# Designing a minibinder against bacterial cytidine deaminase

Target, bacterial cytidine deaminase: MKQEISTEIKQDLVKQALAARKFAYVPYSKFRVGAAVLAKNGAIYTGCNIENAAYTPTNCAERTAVFKAVSEGITEFDAIAVCGGPGEAEPEDFCTPCGVCRQVLREFVDPNEFLVLLCKGDGSWKEMTLEELLPMGFGKENL

Starting minibinder: GLSRRERLRRLRLRIRDELRSLRKMLAYYQNRLKEVEAEMAAAGHASPEDQAQAAYLRAMIAETQMMIEALERMMQEVNNQ

Backbone model:
């Protein structure tokens, strides 16, 4: 079976997303999200959500990770792991990326090939492509 | 490839899973807001921190509800196919 990303790399992405979550700046919601994005060159960039009192300037974990990479000239990505949940406890449920983050990812990747790992605190995950992760701008053309 | 019926079935399942996640998030934000409002009532005033937390949570609730409503409309469209 041809798999471009090994299970070991997926496990590492999940581990790094969980670790990054611990740094979230979330004084308003207390909902901590972490992300780890795999660049095509094999590098991994992490991010956490960074809330702002005005709400709209809030930066999600996924954007933080991707923009760190882009700020270093890396614009091609193969996968991202995302985890999130309330408080300090390990996440018990999957956390889905917000619509803005999905749109930001679509700028850099082929949504039919880019892999999204939704992960939990026990290290388990479920996989889907970015295309399978429904766009917030759903319309009749999506049927 | 997949038939239209199978694509619609998979879409319905994905919408359902996403709705479950968003409804849990909504419930969390709503409960957090109630806690912050109770603290303000007990103190008899709203600290700058309480005001910021409440305002942020209200914006998050509104955004989460809008996402839920969009997915509910999508589910209705899928079910009408």

All structures and outcomes here come from computed predictions, and no affinity was measured.

## The two binder helices

The first mutant combined Ala52Glu, Tyr56His and Leu57Phe in the binder's second helix and came out behind the starting design in the prediction. Neither sequence could be placed reliably on the target, so no contact explained the difference. The start remained the parent sequence.

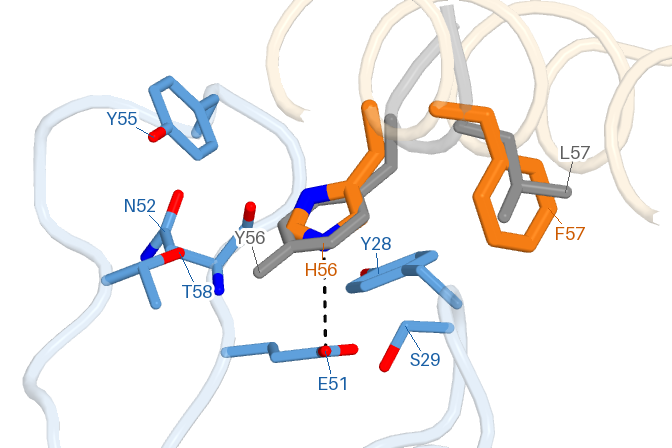
Tyr56His and Leu57Phe near target Tyr28, Ser29 and Tyr55, with old side chains in gray, new ones in orange and target residues in blue. Throughout, dashed lines are the polar contacts of just the one model drawn; the text counts only contacts that most of the models share.

Lys24Tyr in the first helix, with Glu77Phe and Gln81Phe near the C-terminus, also gave a poorer predicted binder. The added aromatic rings left the binding mode just as uncertain, and the mutant was dropped.

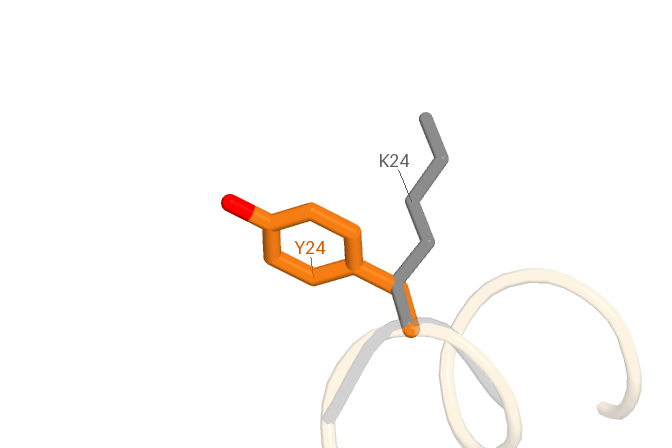
Lys24Tyr, with the old binder overlaid on the new pose and no target residue close enough to draw.

Glu18Gln and Ala59Val together were predicted to be beneficial, and this mutant became the parent sequence. A defined pose emerged: Gln18 in the first helix hydrogen-bonded to target Arg102, while Val59 in the second rested against target Tyr55. Valine offers an aromatic ring more nonpolar surface than alanine does, but neither replacement was tested alone.

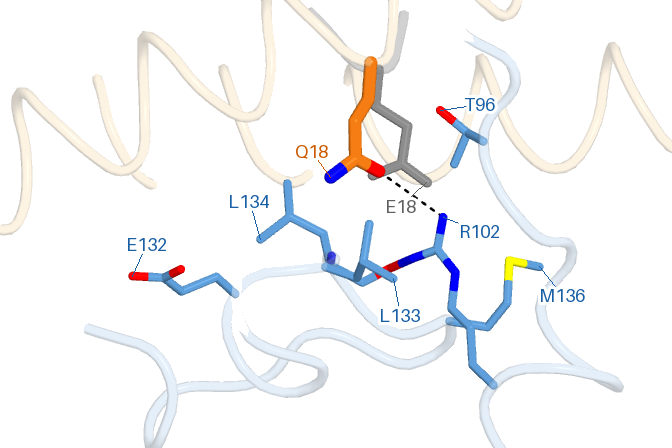
Glu18Gln among target Thr96, Arg102 and Leu134.

Glu63Phe, in the second helix, was predicted to be strongly deleterious and was rejected. Glu63 had lain against target Tyr55, whereas the mutant had no dependable pose at all. A rigid ring may have been too bulky there, or the polar tip of glutamate may have been needed.

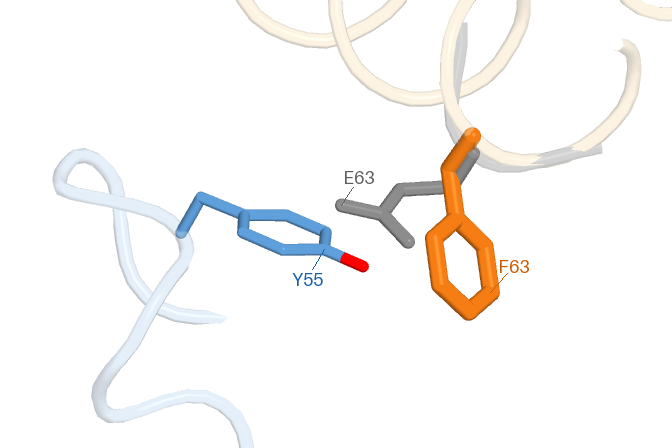
Glu63Phe beside target Tyr55, with the mutant overlaid on the earlier pose.

## The first helix and its neighbors

The charge reversal Arg16Glu was predicted to be neutral, leaving the parent sequence unchanged. Neither side chain touched the target consistently, which probably explained the indifference to charge.

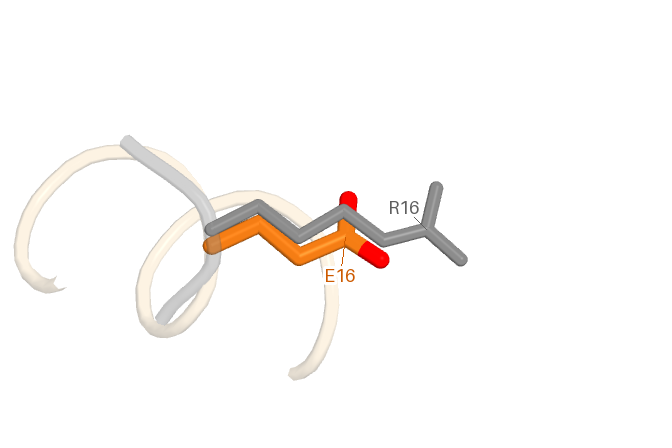
Arg16Glu, with no target residue near enough to show.

Arg14Ile came out level in the prediction and was not kept. Arginine had packed against target Glu132 and hydrogen-bonded to its backbone. Isoleucine retained only the packing, but binder Arg10 formed a salt bridge with Glu132, perhaps offsetting the loss.

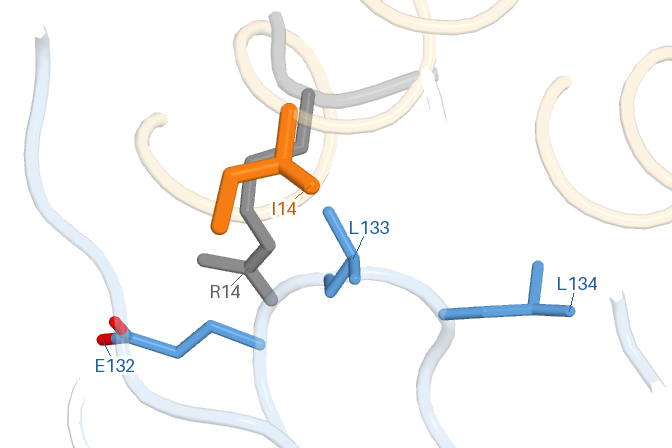
Arg14Ile next to target Glu132, Leu133 and Leu134.

With Lys24Leu, Tyr28His and Arg32Tyr, the binder was predicted to bind better, and all three entered the parent sequence. Leu24 still lay against target Asp93, and binder Arg20 took over the lysine's salt bridge. His28 preserved the tyrosine's hydrogen bond to the backbone of target Ser29 and its packing on target Phe31 and Pro86. Tyr32 settled onto target Ser29 and Lys30, which arginine had only grazed. Binder Leu22 and Tyr29 also gained contacts, with target Thr96 and Ser29 respectively. Removing a positive charge near target Lys30 may have helped, though no replacement was isolated.

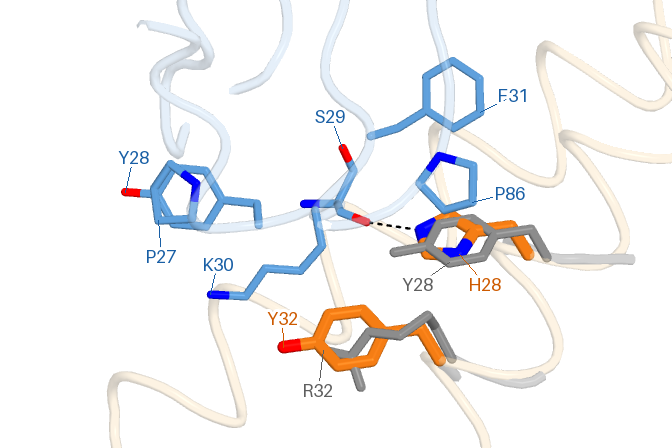
Tyr28His and Arg32Tyr by target Ser29, Lys30, Phe31 and Pro86.

## Around target Thr96, Tyr55 and Glu132

The pair Leu22Lys and Tyr56Phe was predicted to stabilize the complex and was carried forward. Where leucine had simply packed on target Thr96, Lys22 hydrogen-bonded to that residue, including its backbone, and binder Ser21 began doing the same. Exposed loop oxygens suit such donors. In the second helix, Phe56 gave up the tyrosine's hydrogen bond to target Thr58 but stayed against target Tyr28, Ser29, Glu51 and Tyr55. Binder Arg14 also reached target Met128.

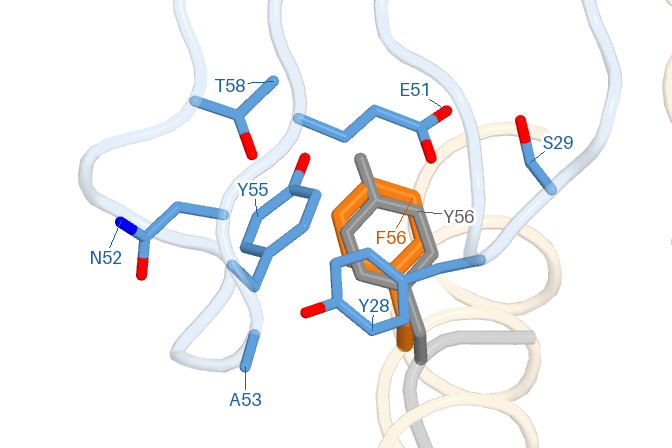
Tyr56Phe surrounded by target Tyr28, Ser29, Glu51, Tyr55 and Thr58.

Arg14Ile, applied to this newer parent sequence, came out ahead in the prediction and was adopted. Isoleucine kept the packing on target Met128 and Glu132 while losing arginine's salt bridge to the latter. Binder Arg10 supplied that bridge and hydrogen-bonded to the backbone of target Glu127, although binder Gln18 left target Leu134. Position 14 had not touched Met128 in the earlier test, so this nonpolar neighbor may explain why isoleucine was now favored.

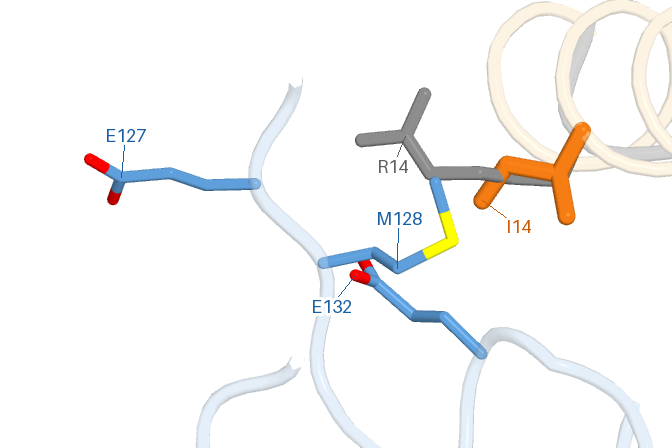
Arg14Ile against target Glu127, Met128 and Glu132.

## The margins and the loop contacts

Asp50Thr, early in the second helix, yielded a better predicted binder and joined the parent sequence. Neither residue made a lasting contact with the target, so the contacts did not account for the gain.

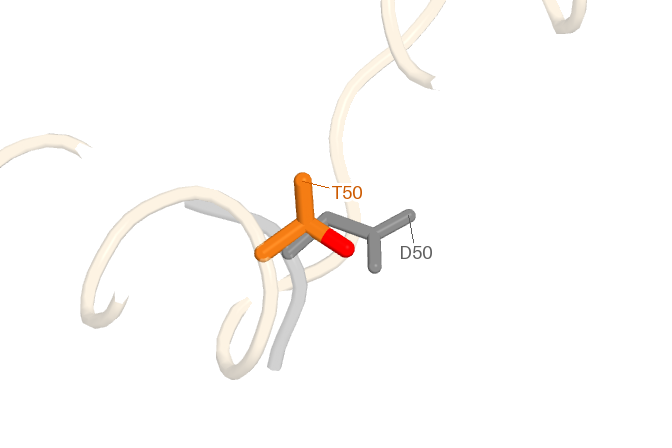
Asp50Thr, with no target residue within drawing range.

A mutant carrying Lys22Ile and Gln81Asn was predicted to bind worse and was discarded. Ile22 packed on target Thr96 but could not supply lysine's hydrogen bonds, while the terminal residue only brushed target Leu143 in either form. Binder Ile15 gained target Leu134, but binder Arg10, Ile14 and Gln18 lost contacts with target Glu127, Met128 and Thr96, respectively. Losing the donor at position 22 seemed the likelier cause.

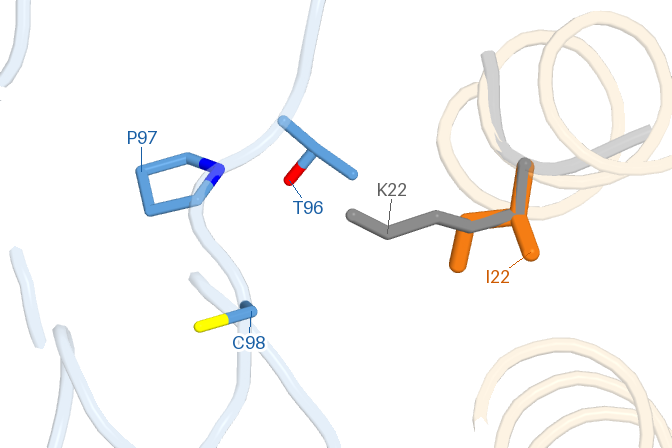
Lys22Ile beside target Thr96, Pro97 and Cys98.

Leu24Lys with Met60Ala made no appreciable difference to the prediction, so the parent sequence stood. Lys24 restored a salt bridge to target Asp93, and Ala60 still touched target Tyr55. Binder Glu63 lost its hydrogen bond to Tyr55, while binder Val78 reached target Phe138. The changes may have cancelled, or each may have mattered little.

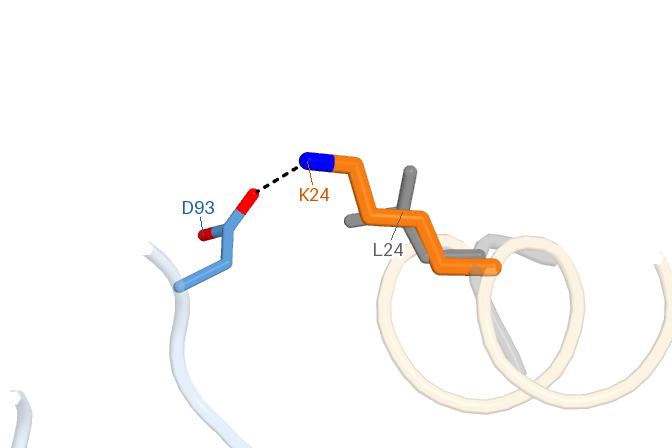
Leu24Lys facing target Asp93.

## The length of the second helix

Met74Ala was predicted to be neutral and was not retained. Methionine had covered target Leu134, Pro135 and Phe138, whereas alanine reached only Phe138. Despite the good chemical match, that hydrophobic patch apparently contributed little.

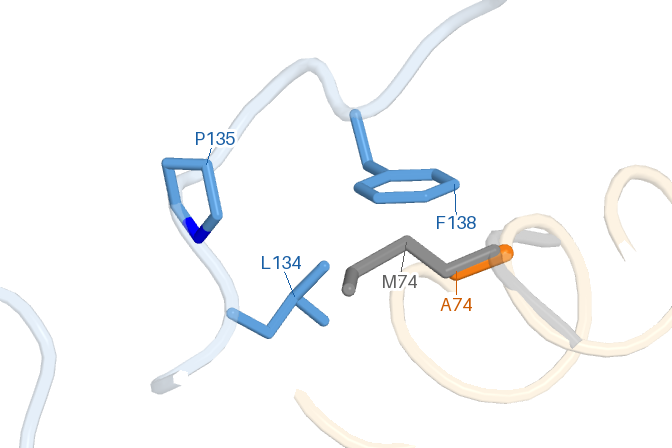
Met74Ala near target Leu134, Pro135 and Phe138.

Combining Leu11Gln, Ser47Thr and Met74Ala was predicted to be beneficial, producing a new parent sequence. Leu11 in the first helix had only skimmed target Glu132 and Asn142, and loop residue Ser47 had no persistent contact. None of the new side chains, including Ala74, steadily touched the target. Since Met74Ala alone had been neutral, the gain probably involved the other replacements, though the contacts did not show how.

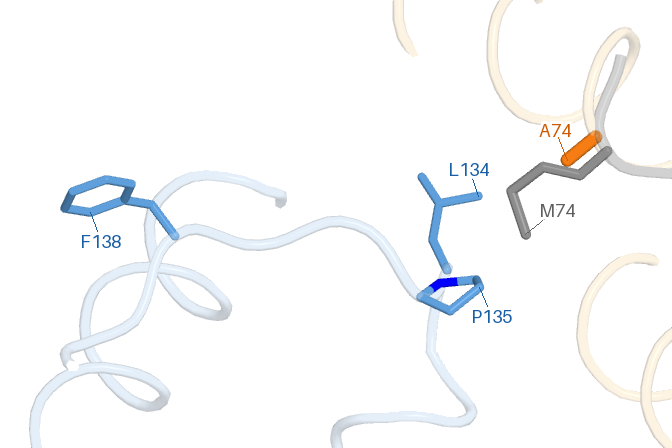
Met74Ala in the triple mutant, with target Leu134, Pro135 and Phe138.

The reversion Phe56Tyr finished even with the parent sequence in the prediction and was set aside. Tyrosine kept the packing on target Tyr28, Ser29, Glu51 and Tyr55 and hydrogen-bonded to target Thr58, where phenylalanine had packed. Binder Leu71 also met target Pro135. The hydroxyl thus seemed optional, suggesting that Leu22Lys had driven the earlier joint gain.

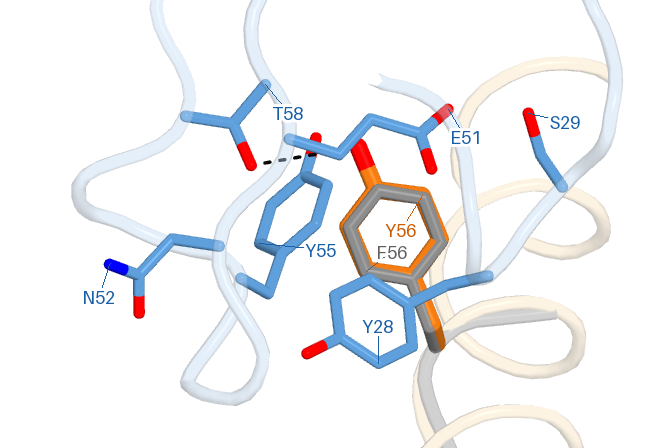
Phe56Tyr among target Tyr28, Glu51, Tyr55 and Thr58.

Arg10Ile, Gln53Met and Val59Leu were together predicted to destabilize the complex severely and were rejected. Ile10 scarcely reached target Glu132, losing arginine's salt bridge there and its hydrogen bond to the backbone of target Glu127. Met53 stayed on target Tyr28 but lost glutamine's hydrogen bond to the backbone of target Pro27. Leu59 remained against target Tyr55, while binder Glu63 stopped packing on it. The lost polar bonds offered a plausible explanation, although the larger leucine could also have contributed.

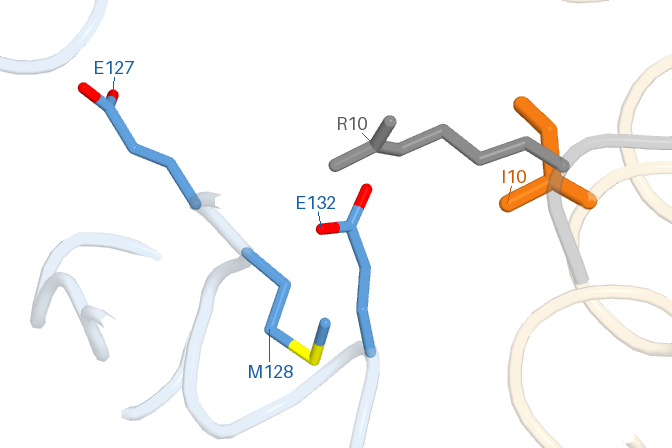
Arg10Ile near target Glu127, Met128 and Glu132.

For Leu71Ala the predicted effect was negligible, and the parent sequence was kept. Leucine had been only marginally in touch with target Leu134, so alanine had little to lose. New contacts from binder Asp17 to target Lys126 and from binder Gln18 to target Met136 brought no net gain.

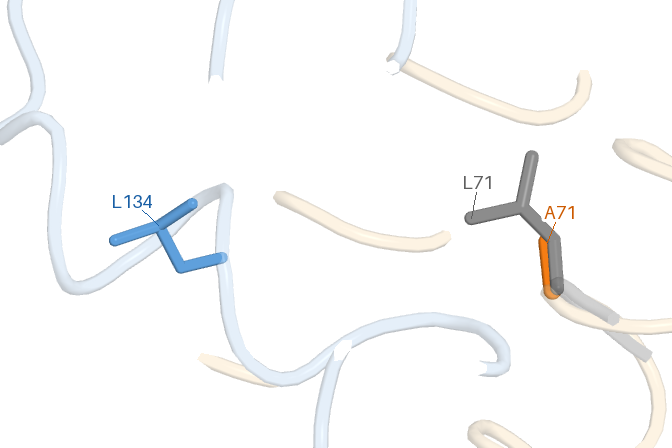
Leu71Ala near target Leu134.

The mutant with Ile14Val, Phe56Leu and Leu57Met came out far behind in the prediction and was not adopted. Val14 maintained the packing on target Met128 and Glu132. Met57 maintained that on target Ser29, which binder Met60 now also touched. Leu56, however, held only target Tyr28 and Tyr55, losing Ser29, Glu51 and Thr58. Leucine probably filled this site less well than a broad, flat ring, though it was not tested alone.

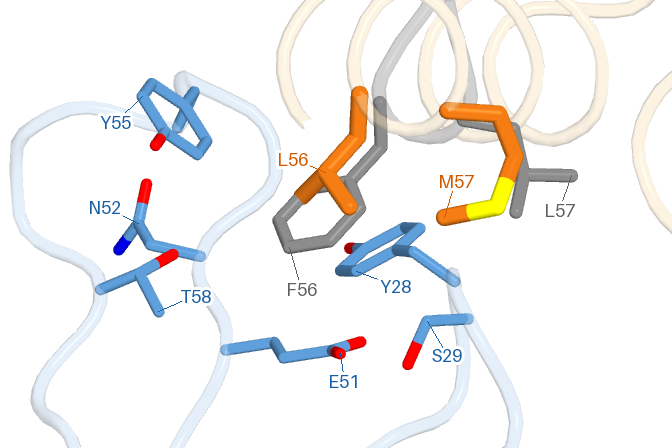
Phe56Leu and Leu57Met by target Tyr28, Ser29, Glu51 and Tyr55.

## The whole interface

The best design was the parent sequence that emerged from Leu11Gln, Ser47Thr and Met74Ala. It was predicted to bind far better than the start, with a confidently modelled interface.

Final minibinder: GLSRRERLRRQRLIIRDQLRSKRLMLAHYQNYLKEVEAEMAAAGHATPETQAQAAFLRVMIAETQMMIEALERAMQEVNNQ

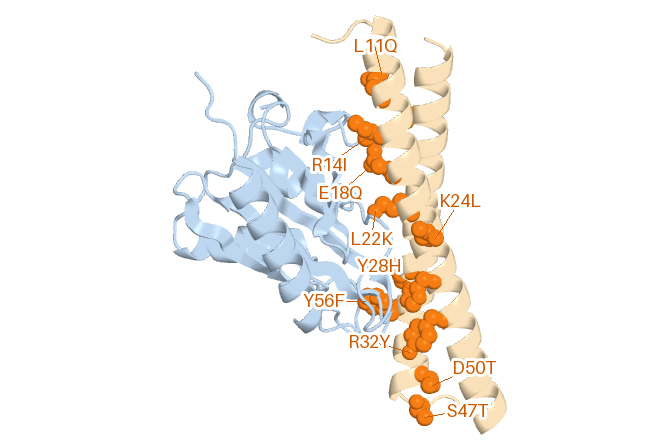
The final complex, with the target in pale blue, the binder in pale orange and side chains that differ from the start as orange spheres.

Along the binder's first helix, the predictions favored a positive side chain at position 10 for target Glu132, and isoleucine at 14 once it could reach target Met128. They also favored hydrogen-bond donors at 21 and 22 for target Thr96, with Gln18 packed alongside. Binder Asp17 and Arg20 paired with target Lys126 and Asp93, while Met25, His28, Tyr29 and Tyr32 covered the target stretch from Ser29 to Phe31.

On the second helix, the predictions favored an aromatic ring at 56, either phenylalanine or tyrosine, between target Tyr28 and Tyr55. Binder Gln53 provided a donor for the backbone of target Pro27, and Val59 and Glu63 lay against target Tyr55. Large hydrophobic side chains at binder positions 71 and 74 appeared dispensable.

The clearest replacement to avoid was phenylalanine at binder position 63. On evidence from combined replacements, the predictions also disfavored leucine at 56 and nonpolar side chains in place of the donors at 10, 22 and 53.